Client: A lysine on one of the target's helices sits in the middle of this site, with several nanobody residues around it. The target is small ribosomal subunit protein bS6 from Desulfuromonas.

Target sequence: MRTYETIYIVHPEIVGDGYQAIVEKFKGILEGLKANVLKVDEWGTRKLAYPVKKQGRGTYVLMAYEAAADVIAELERRMRINENVIKFQTVLLENGYQETVPAAGETEGAEDVEEEVEDNE

Starting nanobody: EVQLVESGGGLVQPGGSLRLSCAASGFSILAYNMAWFRQAPGKEREGVSGIDALMGRTYYADSVKGRFTISSDNAKNTVYLQMNSLRPEDTAVYYCARGDEGGRSILRIRKDDYWGKGTLVTVSS

Predicted complex (target, then binder):
Amino acid sequence: MRTYETIYIVHPEIVGDGYQAIVEKFKGILEGLKANVLKVDEWGTRKLAYPVKKQGRGTYVLMAYEAAADVIAELERRMRINENVIKFQTVLLENGYQETVPAAGETEGAEDVEEEVEDNE
Amino acid sequence: EVQLVESGGGLVQPGGSLRLSCAASGFSILAYNMAWFRQAPGKEREGVSGIDALMGRTYYADSVKGRFTISSDNAKNTVYLQMNSLRPEDTAVYYCARGDEGGRSILRIRKDDYWGKGTLVTVSS
């Protein structure tokens, strides 16, 4: 069990109950995979450094959670197939959960959908 | 716990109507794509209709277009299938399913889908 943060970006046209359903979906996916969800932090809609999937804006959501390493692959697979998620990135919190947003895990602008493995340092 | 409970099946004459219900618990139907499948005796399970309640999109197999209508009541976390102009070939066990994939894939079987126990629909004189 290690501590991770996943930031994902929701399509800016998704608002209200639909937006809440997406947030609840990914929290629920983590819970169903037996992760311990520590925080879901909604950062709101923001400008992107450059367009992602033809969007200049997106709604950011951060999840901090404890999980086995194989949970990350399944979470990211589920995000990759979701039409309403335009970008995501997961980072390992090497020292556990400390209520800080690590600058090293955040990528502005386009996101490479490839797996990020930072548990090696 | 994820549960899908189908109801509303029964015996009906050709040309009749039935309304199936799928009550979901343990998750929000807005968070997933929901579908109805059916399996007639001796046949493979096939997709009938699907709904993306989040985006307001519906999908139908060609064999049921114009006769069946899928809908949802998000407050009750329930999906419905209104079946009109029923034919003997509609006789099957109808299953509610939860899946992640949208578009045309909503009507295809996936390993990770959750399934209800089904409700029997018999269309016969």
């Amino acid at each position: 069990m290690r501590t991770y943060e996943t930031i994902y970006i929701v399509h800016p046209e998704i608002v209200g109950d639909g937006y809440q359903a997406i947030v609840e979906k990914f929290k629920g996916i983590l819970e169903g995979l037996k992760a311990n969800v520590l925080k879901v932090d909604e950062w709101g809609t923001r400008k992107l450094a450059y367009p992602v999937k033809k969007q200049g804006r997106g709604t950011y959501v951060l999840m901090a959670y404890e999980a086995a390493a194989d949970v990350i692959a399944e979470l990211e697979r589920r995000m990759r197939i979701n039409e309403n998620v335009i970008k995501f990135q997961t980072v390992l919190l090497e020292n556990g959960y400390q209520e800080t947003v690590p600058a090293a895990g955040e990528t502005e602008g386009a996101e490479d959908v490839e797996e990020e493995v930072e548990d090696n340092e | 716990e994820v549960q899908l409970v189908e109801s509303g099946g029964g015996l009906v004459q050709p040309g009749g109507s039935l309304r199936l219900s799928c009550a979901a618990s343990g998750f929000s139907i807005l968070a997933y794509n929901m579908a109805w499948f059916r399996q007639a005796p001796g046949k493979e399970r096939e997709g009938v209709s699907g709904i993306d309640a989040l985006m307001g999109r519906t999908y139908y197999a060609d064999s049921v277009k114009g006769r069946f209508t899928i809908s949802s009541d998000n407050a009750k976390n329930t999906v419905y299938l209104q079946m009109n102009s029923l034919r003997p070939e509609d006789t099957a066990v109808y299953y509610c399913a939860r899946g992640d994939e949208g578009g045309r894939s909503i009507l295809r079987i996936r390993k990770d889908d959750y399934w209800g126990k089904g409700t029997l629909v018999t269309v016969s004189s």

How is that lysine held?

Consultant: It is the target's Lys25, numbering each chain sequentially rather than by an antibody scheme. The binder's Ala31 and Tyr32 in CDR1 rest against it, and Asp100 in CDR3 forms a salt bridge with it. CDR3 also meets a helix carrying the target's Arg77, Arg78 and Ile81, while CDR2 reaches the target's Ile14 and Glu83 in nearby loops. Every structure and effect we discuss is a prediction, with no binding measurements behind it.

Client: What does R57I do in the binder's CDR2?

Consultant: Its predicted effect is negative. Arg57 forms a salt bridge with the target's Glu83, and with isoleucine there the nanobody has no reliable pose. A short hydrocarbon side chain cannot pair with a carboxylate, so the missing charge is a likely cause.

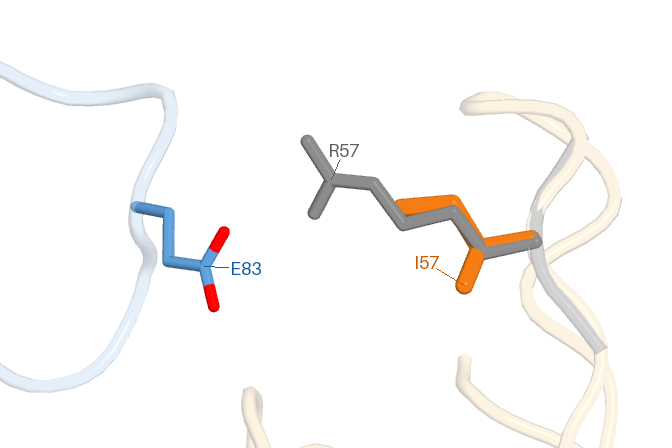
R57I overlaid on the earlier pose near Glu83, with the old side chain gray, the new one orange and target residues blue. Dashes in these pictures mark polar contacts in a single prediction; the description keeps to bonds found in a majority of the models.

Client: And L54R, in the same loop?

Consultant: The predicted effect is negative against the starting design. Leu54 lies on the target's Gly18 and Ile22, whereas the mutant cannot be placed with confidence. That nonpolar patch probably suits leucine better than a long, charged side chain that needs water or an acidic partner.

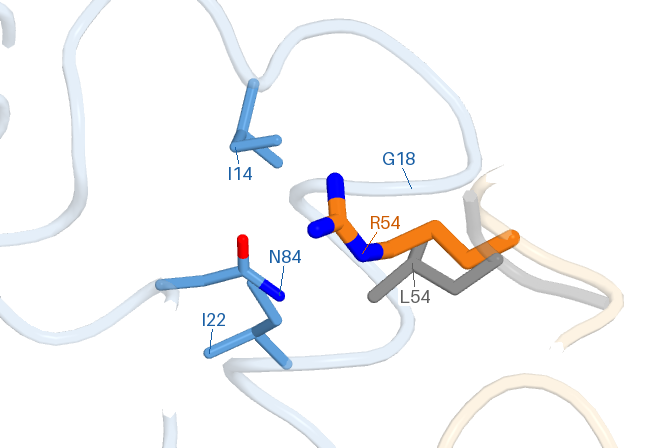
L54R overlaid on the earlier pose, with the target's Ile14, Gly18, Ile22 and Asn84.

Client: How does Y32L fare in CDR1?

Consultant: This substitution has a negative predicted effect. Tyr32 rests against the target's Lys25, and leucine leaves the binding mode uncertain. An aromatic ring offers a broad face to lysine's carbon chain and can attract its charge, which a smaller aliphatic group may be unable to match.

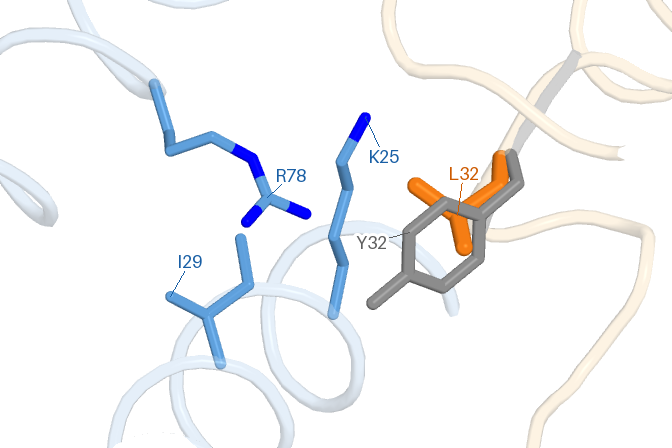
Y32L overlaid on the earlier pose, with the target's Lys25, Ile29 and Arg78.

Client: What about D112E in CDR3?

Consultant: The effect is predicted to be negative. Asp112 pairs with the target's Arg77 while sitting close to the like-charged Glu74, and the mutant has no dependable pose. Glutamate keeps the charge but adds a carbon, so the acid's exact placement between those neighbours may matter.

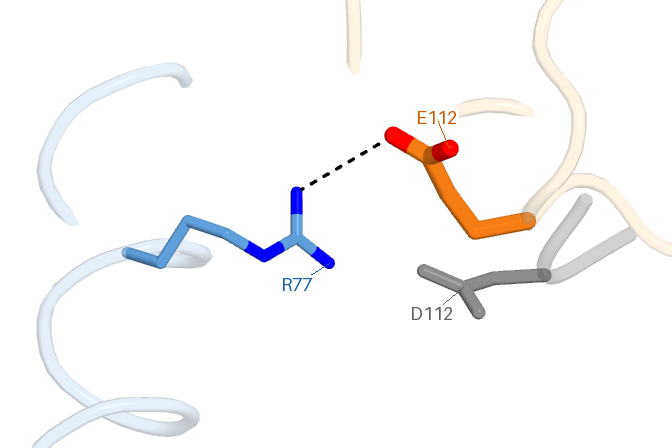
D112E beside the target's Arg77.

Client: What happens with A31L?

Consultant: A negative effect is predicted. Ala31 fits against the target's Lys25 and hydrogen-bonds to it through the backbone, but no convincing complex emerges with leucine. Since leucine has the same backbone, I suspect its bulk prevents such a close approach to the helix.

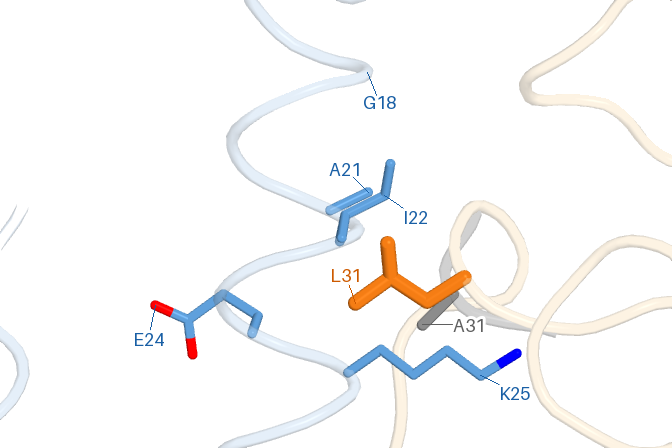
A31L overlaid on the earlier pose, with the target's Gly18, Ala21, Ile22, Glu24 and Lys25.

Client: And if the binder carries D100Y?

Consultant: For that mutant the predicted effect is negative. Asp100 makes salt bridges to the target's Lys25 and Arg78 and lies against Arg78 and Ile81. With tyrosine, the docking becomes uncertain. A compact acid can link the basic residues of both helices, and a large neutral ring presumably cannot.

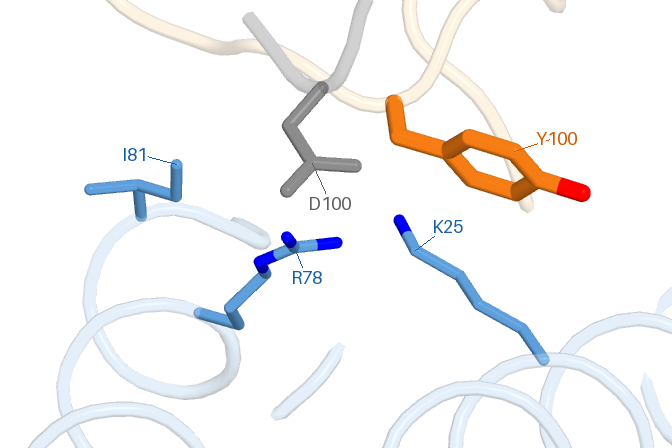
D100Y with the target's Lys25, Arg78 and Ile81.

Client: What does D52K do in CDR2?

Consultant: Its predicted effect is positive. Asp52 has no lasting contact with the target, whereas Lys52 forms a salt bridge with the target's Glu83. Swapping an acid for a long basic side chain plausibly suits this acidic edge of the site. The binder's Asp112 loses its bridge to Arg77, yet the mutant becomes the best design so far, and D52K is carried forward.

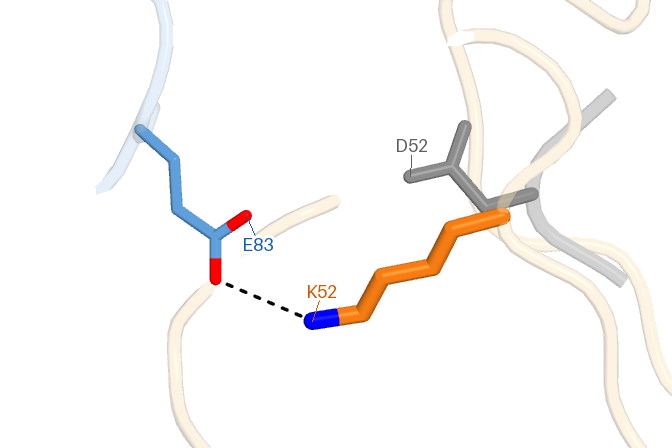
D52K beside the target's Glu83.

Client: On that background, how does L30N do in CDR1?

Consultant: The predicted effect is strongly negative. In the best design so far, Leu30 leans on the target's Asp17, and with asparagine no trustworthy pose remains. Asparagine is similar in shape but polar, so leucine's hydrophobic surface may be what counts, either against the target or in supporting its own loop.

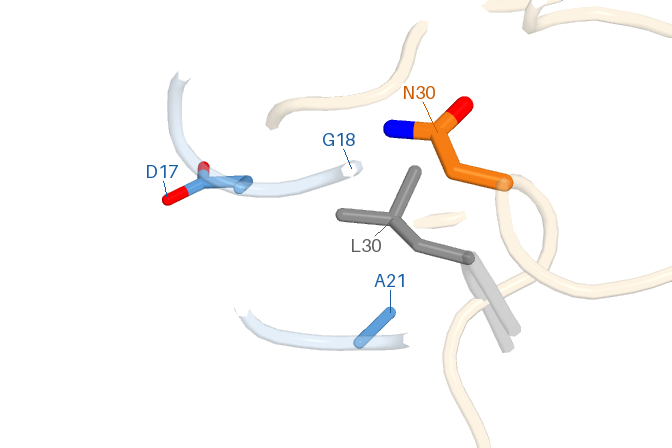
L30N with the target's Asp17, Gly18 and Ala21.

Client: And L30R at the same position?

Consultant: This too has a large negative predicted effect. Leucine's contact with the target's Asp17 gives way to an unsettled binding mode. Arginine could in principle pair with that aspartate, but a nearby opposite charge does not guarantee workable geometry. Both substitutions are consistent with a need for nonpolar packing here.

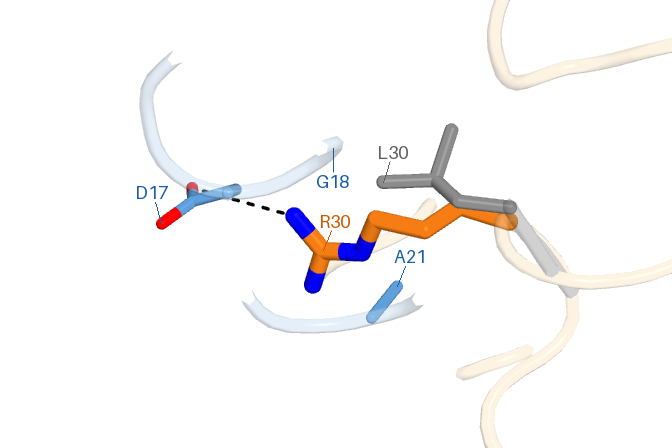
L30R with the target's Asp17, Gly18 and Ala21.

Client: What comes of S28I, also in CDR1?

Consultant: A strongly negative effect is predicted. Ser28 only grazes the target's Ala21, yet the isoleucine mutant cannot be docked reliably. So light a contact does not explain the size of the change. A branched side chain might crowd the helix or alter the shape of CDR1.

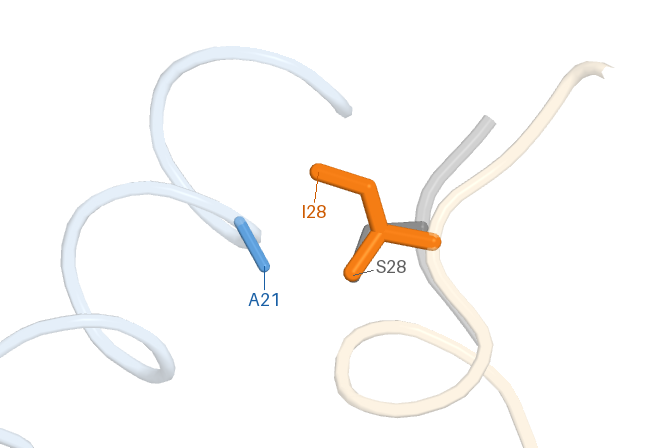
S28I beside the target's Ala21.

Client: How about M55K in CDR2?

Consultant: Here the predicted effect is positive. In the best design so far, Met55 just brushes the target's Glu83 and Asn84, while Lys55 makes a salt bridge with the target's Glu13. Lysine is long and flexible like methionine, and its charged tip probably turns a marginal position into a useful one. The best design so far now carries D52K+M55K.

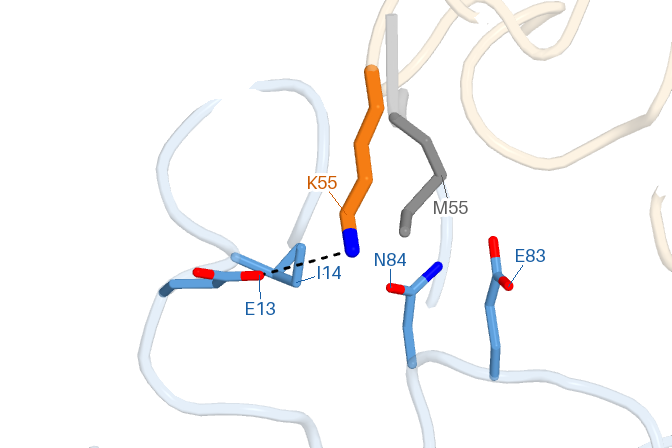
M55K with the target's Glu13, Ile14, Glu83 and Asn84.

Client: What does S28E do to that design?

Consultant: The predicted effect is negative, and large. Ser28 now sits against the target's Ala21, and glutamate leaves the nanobody without a credible pose. Isoleucine and glutamate differ greatly in chemistry but are both bigger than serine, which suggests that room is limited here.

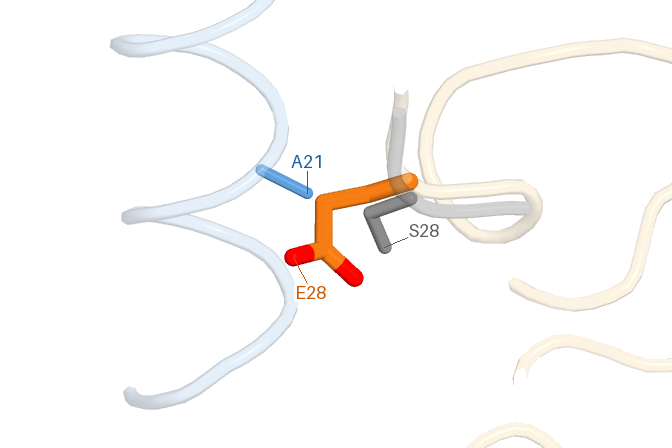
S28E beside the target's Ala21.

Client: And Y32R?

Consultant: That substitution's predicted effect is strongly negative. Tyr32 lies along the target's Lys25, and the arginine mutant has no well-defined placement. It removes the ring, as leucine does, and also brings positive charge toward Lys25 and Arg78, where repulsion is likely.

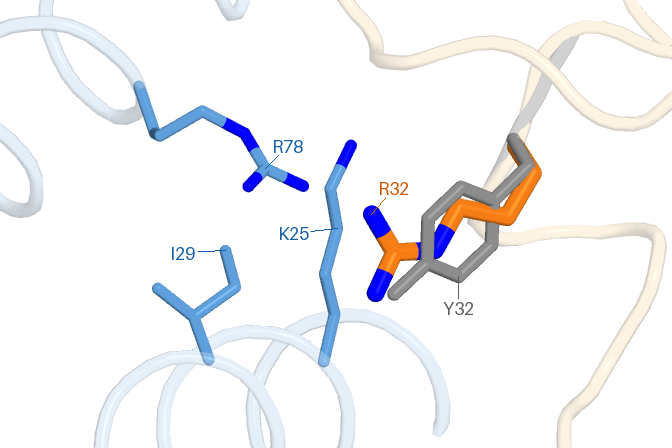
Y32R overlaid on the earlier pose, with the target's Lys25, Ile29 and Arg78.

Client: What is the outcome of R110A in CDR3?

Consultant: The predicted effect is about neutral. Arg110 sits near the target's like-charged Arg77, and Ala110 makes no persistent contact. Removing a possible repulsion brings no clear gain, perhaps because a flexible arginine can already turn toward water. The best design so far keeps Arg110.

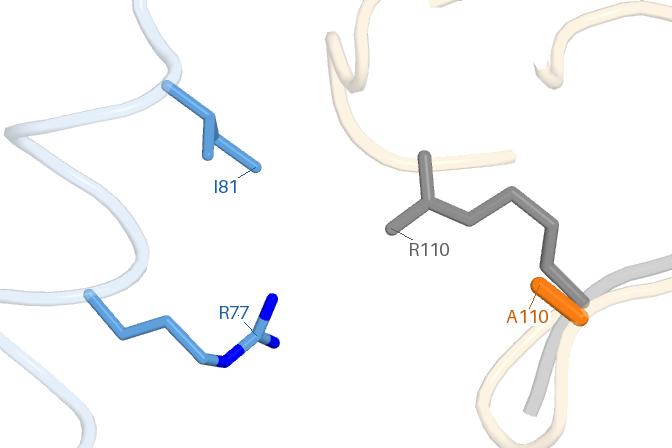
R110A with the target's Arg77 and Ile81.

Client: How does K55V compare?

Consultant: It has a negative predicted effect. Lys55 pairs with the target's Glu13, while Val55 has no stable contact with the target. Valine is short and uncharged, and methionine has length without charge. Lysine outdoes both, supporting the idea that this position benefits from a positive charge with reach, and it stays.

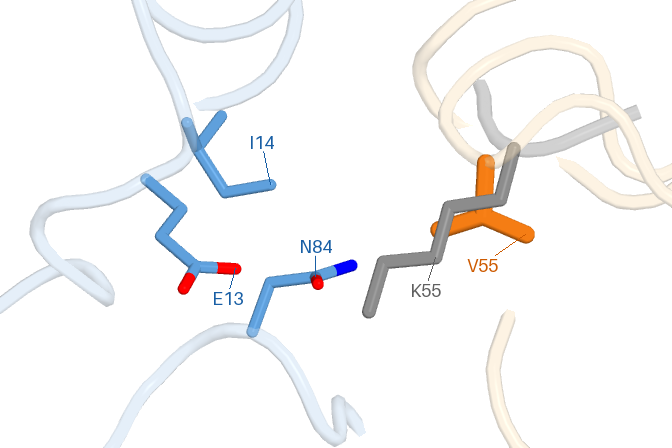
K55V with the target's Glu13, Ile14 and Asn84.

Client: What about Y32W?

Consultant: The effect is predicted to be positive. Tyr32 contacts the target's Lys25, and Trp32 keeps that contact while extending to Ile29. The larger ring system likely covers more nonpolar surface on the helix, and an aromatic preference also fits the leucine and arginine results. Although the binder's Leu54 no longer touches Gly18, Y32W joins the best design so far.

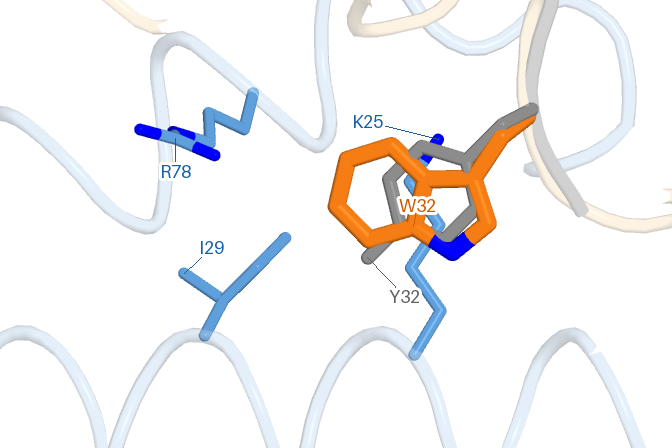
Y32W with the target's Lys25, Ile29 and Arg78.

Client: And L30V on that design?

Consultant: The predicted effect is negative. Leu30 rests on the target's Asp17, whereas Val30 contacts Ala21 instead. Valine retains a defined pose, unlike asparagine and arginine on an earlier background, but seems too short to fill leucine's place. Both hydrophobic character and length appear to matter, so Leu30 remains.

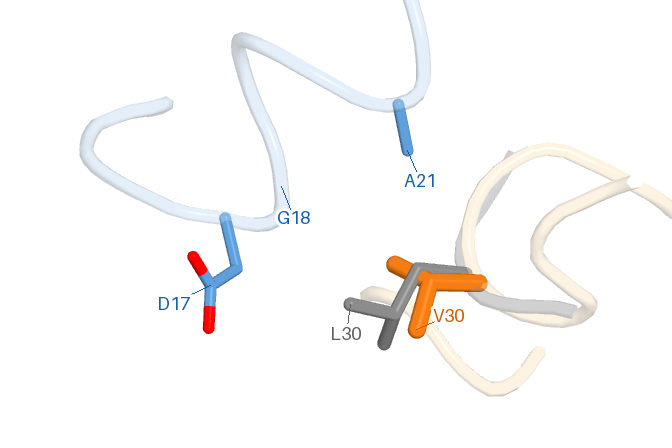
L30V with the target's Asp17, Gly18 and Ala21.

Client: Which design is best overall?

Consultant: The one with Y32W+D52K+M55K. Its interface is confidently modelled, and its predicted effect relative to the start is strongly positive.

Final nanobody: EVQLVESGGGLVQPGGSLRLSCAASGFSILAWNMAWFRQAPGKEREGVSGIKALKGRTYYADSVKGRFTISSDNAKNTVYLQMNSLRPEDTAVYYCARGDEGGRSILRIRKDDYWGKGTLVTVSS

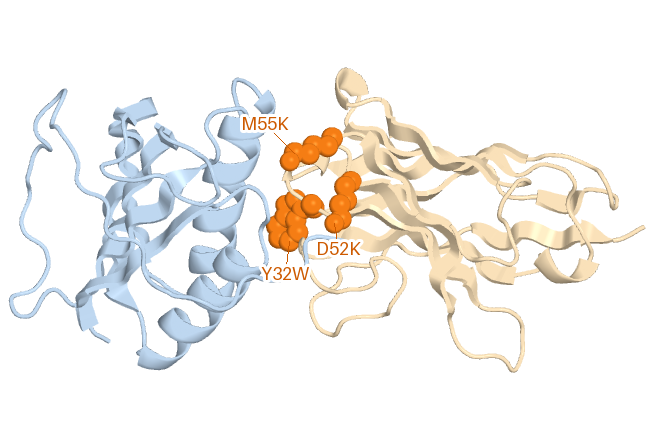
The whole final complex, with the target pale blue, the binder pale orange and the side chains that differ from the start as orange spheres.

Client: What does this target want from a binder?

Consultant: The predictions favor a close fit of CDR1 against the helix bearing the target's Lys25. That means a small Ser28 against Ala21, a hydrophobic Leu30 reaching Asp17, a small Ala31 whose backbone hydrogen-bonds to Lys25, and a broad aromatic Trp32 across Lys25 and Ile29.

In CDR3 they favor short acids facing the target's basic residues. In the final model, the binder's Asp100 bridges Lys25 and Arg78, and its Asp112 pairs with Arg77 again and with Arg78. The binder's Glu101 also hydrogen-bonds to Asn82, though no mutant tests it.

In CDR2 they favor a nonpolar Leu54, which ends up against the target's Ile14, and basic side chains at 52, 55 and 57, toward the target's Glu13 and Glu83. Those salt bridges appear in earlier models but are not among the final model's steady contacts, so the charge preference is better supported than any particular pairing.

The predictions disfavor extra bulk at binder positions 28 and 31, polar or shorter side chains at 30, losing the ring at 32, arginine at 54, replacing the aspartate at 100 with a neutral ring or lengthening the one at 112, and giving up the positive charges in CDR2.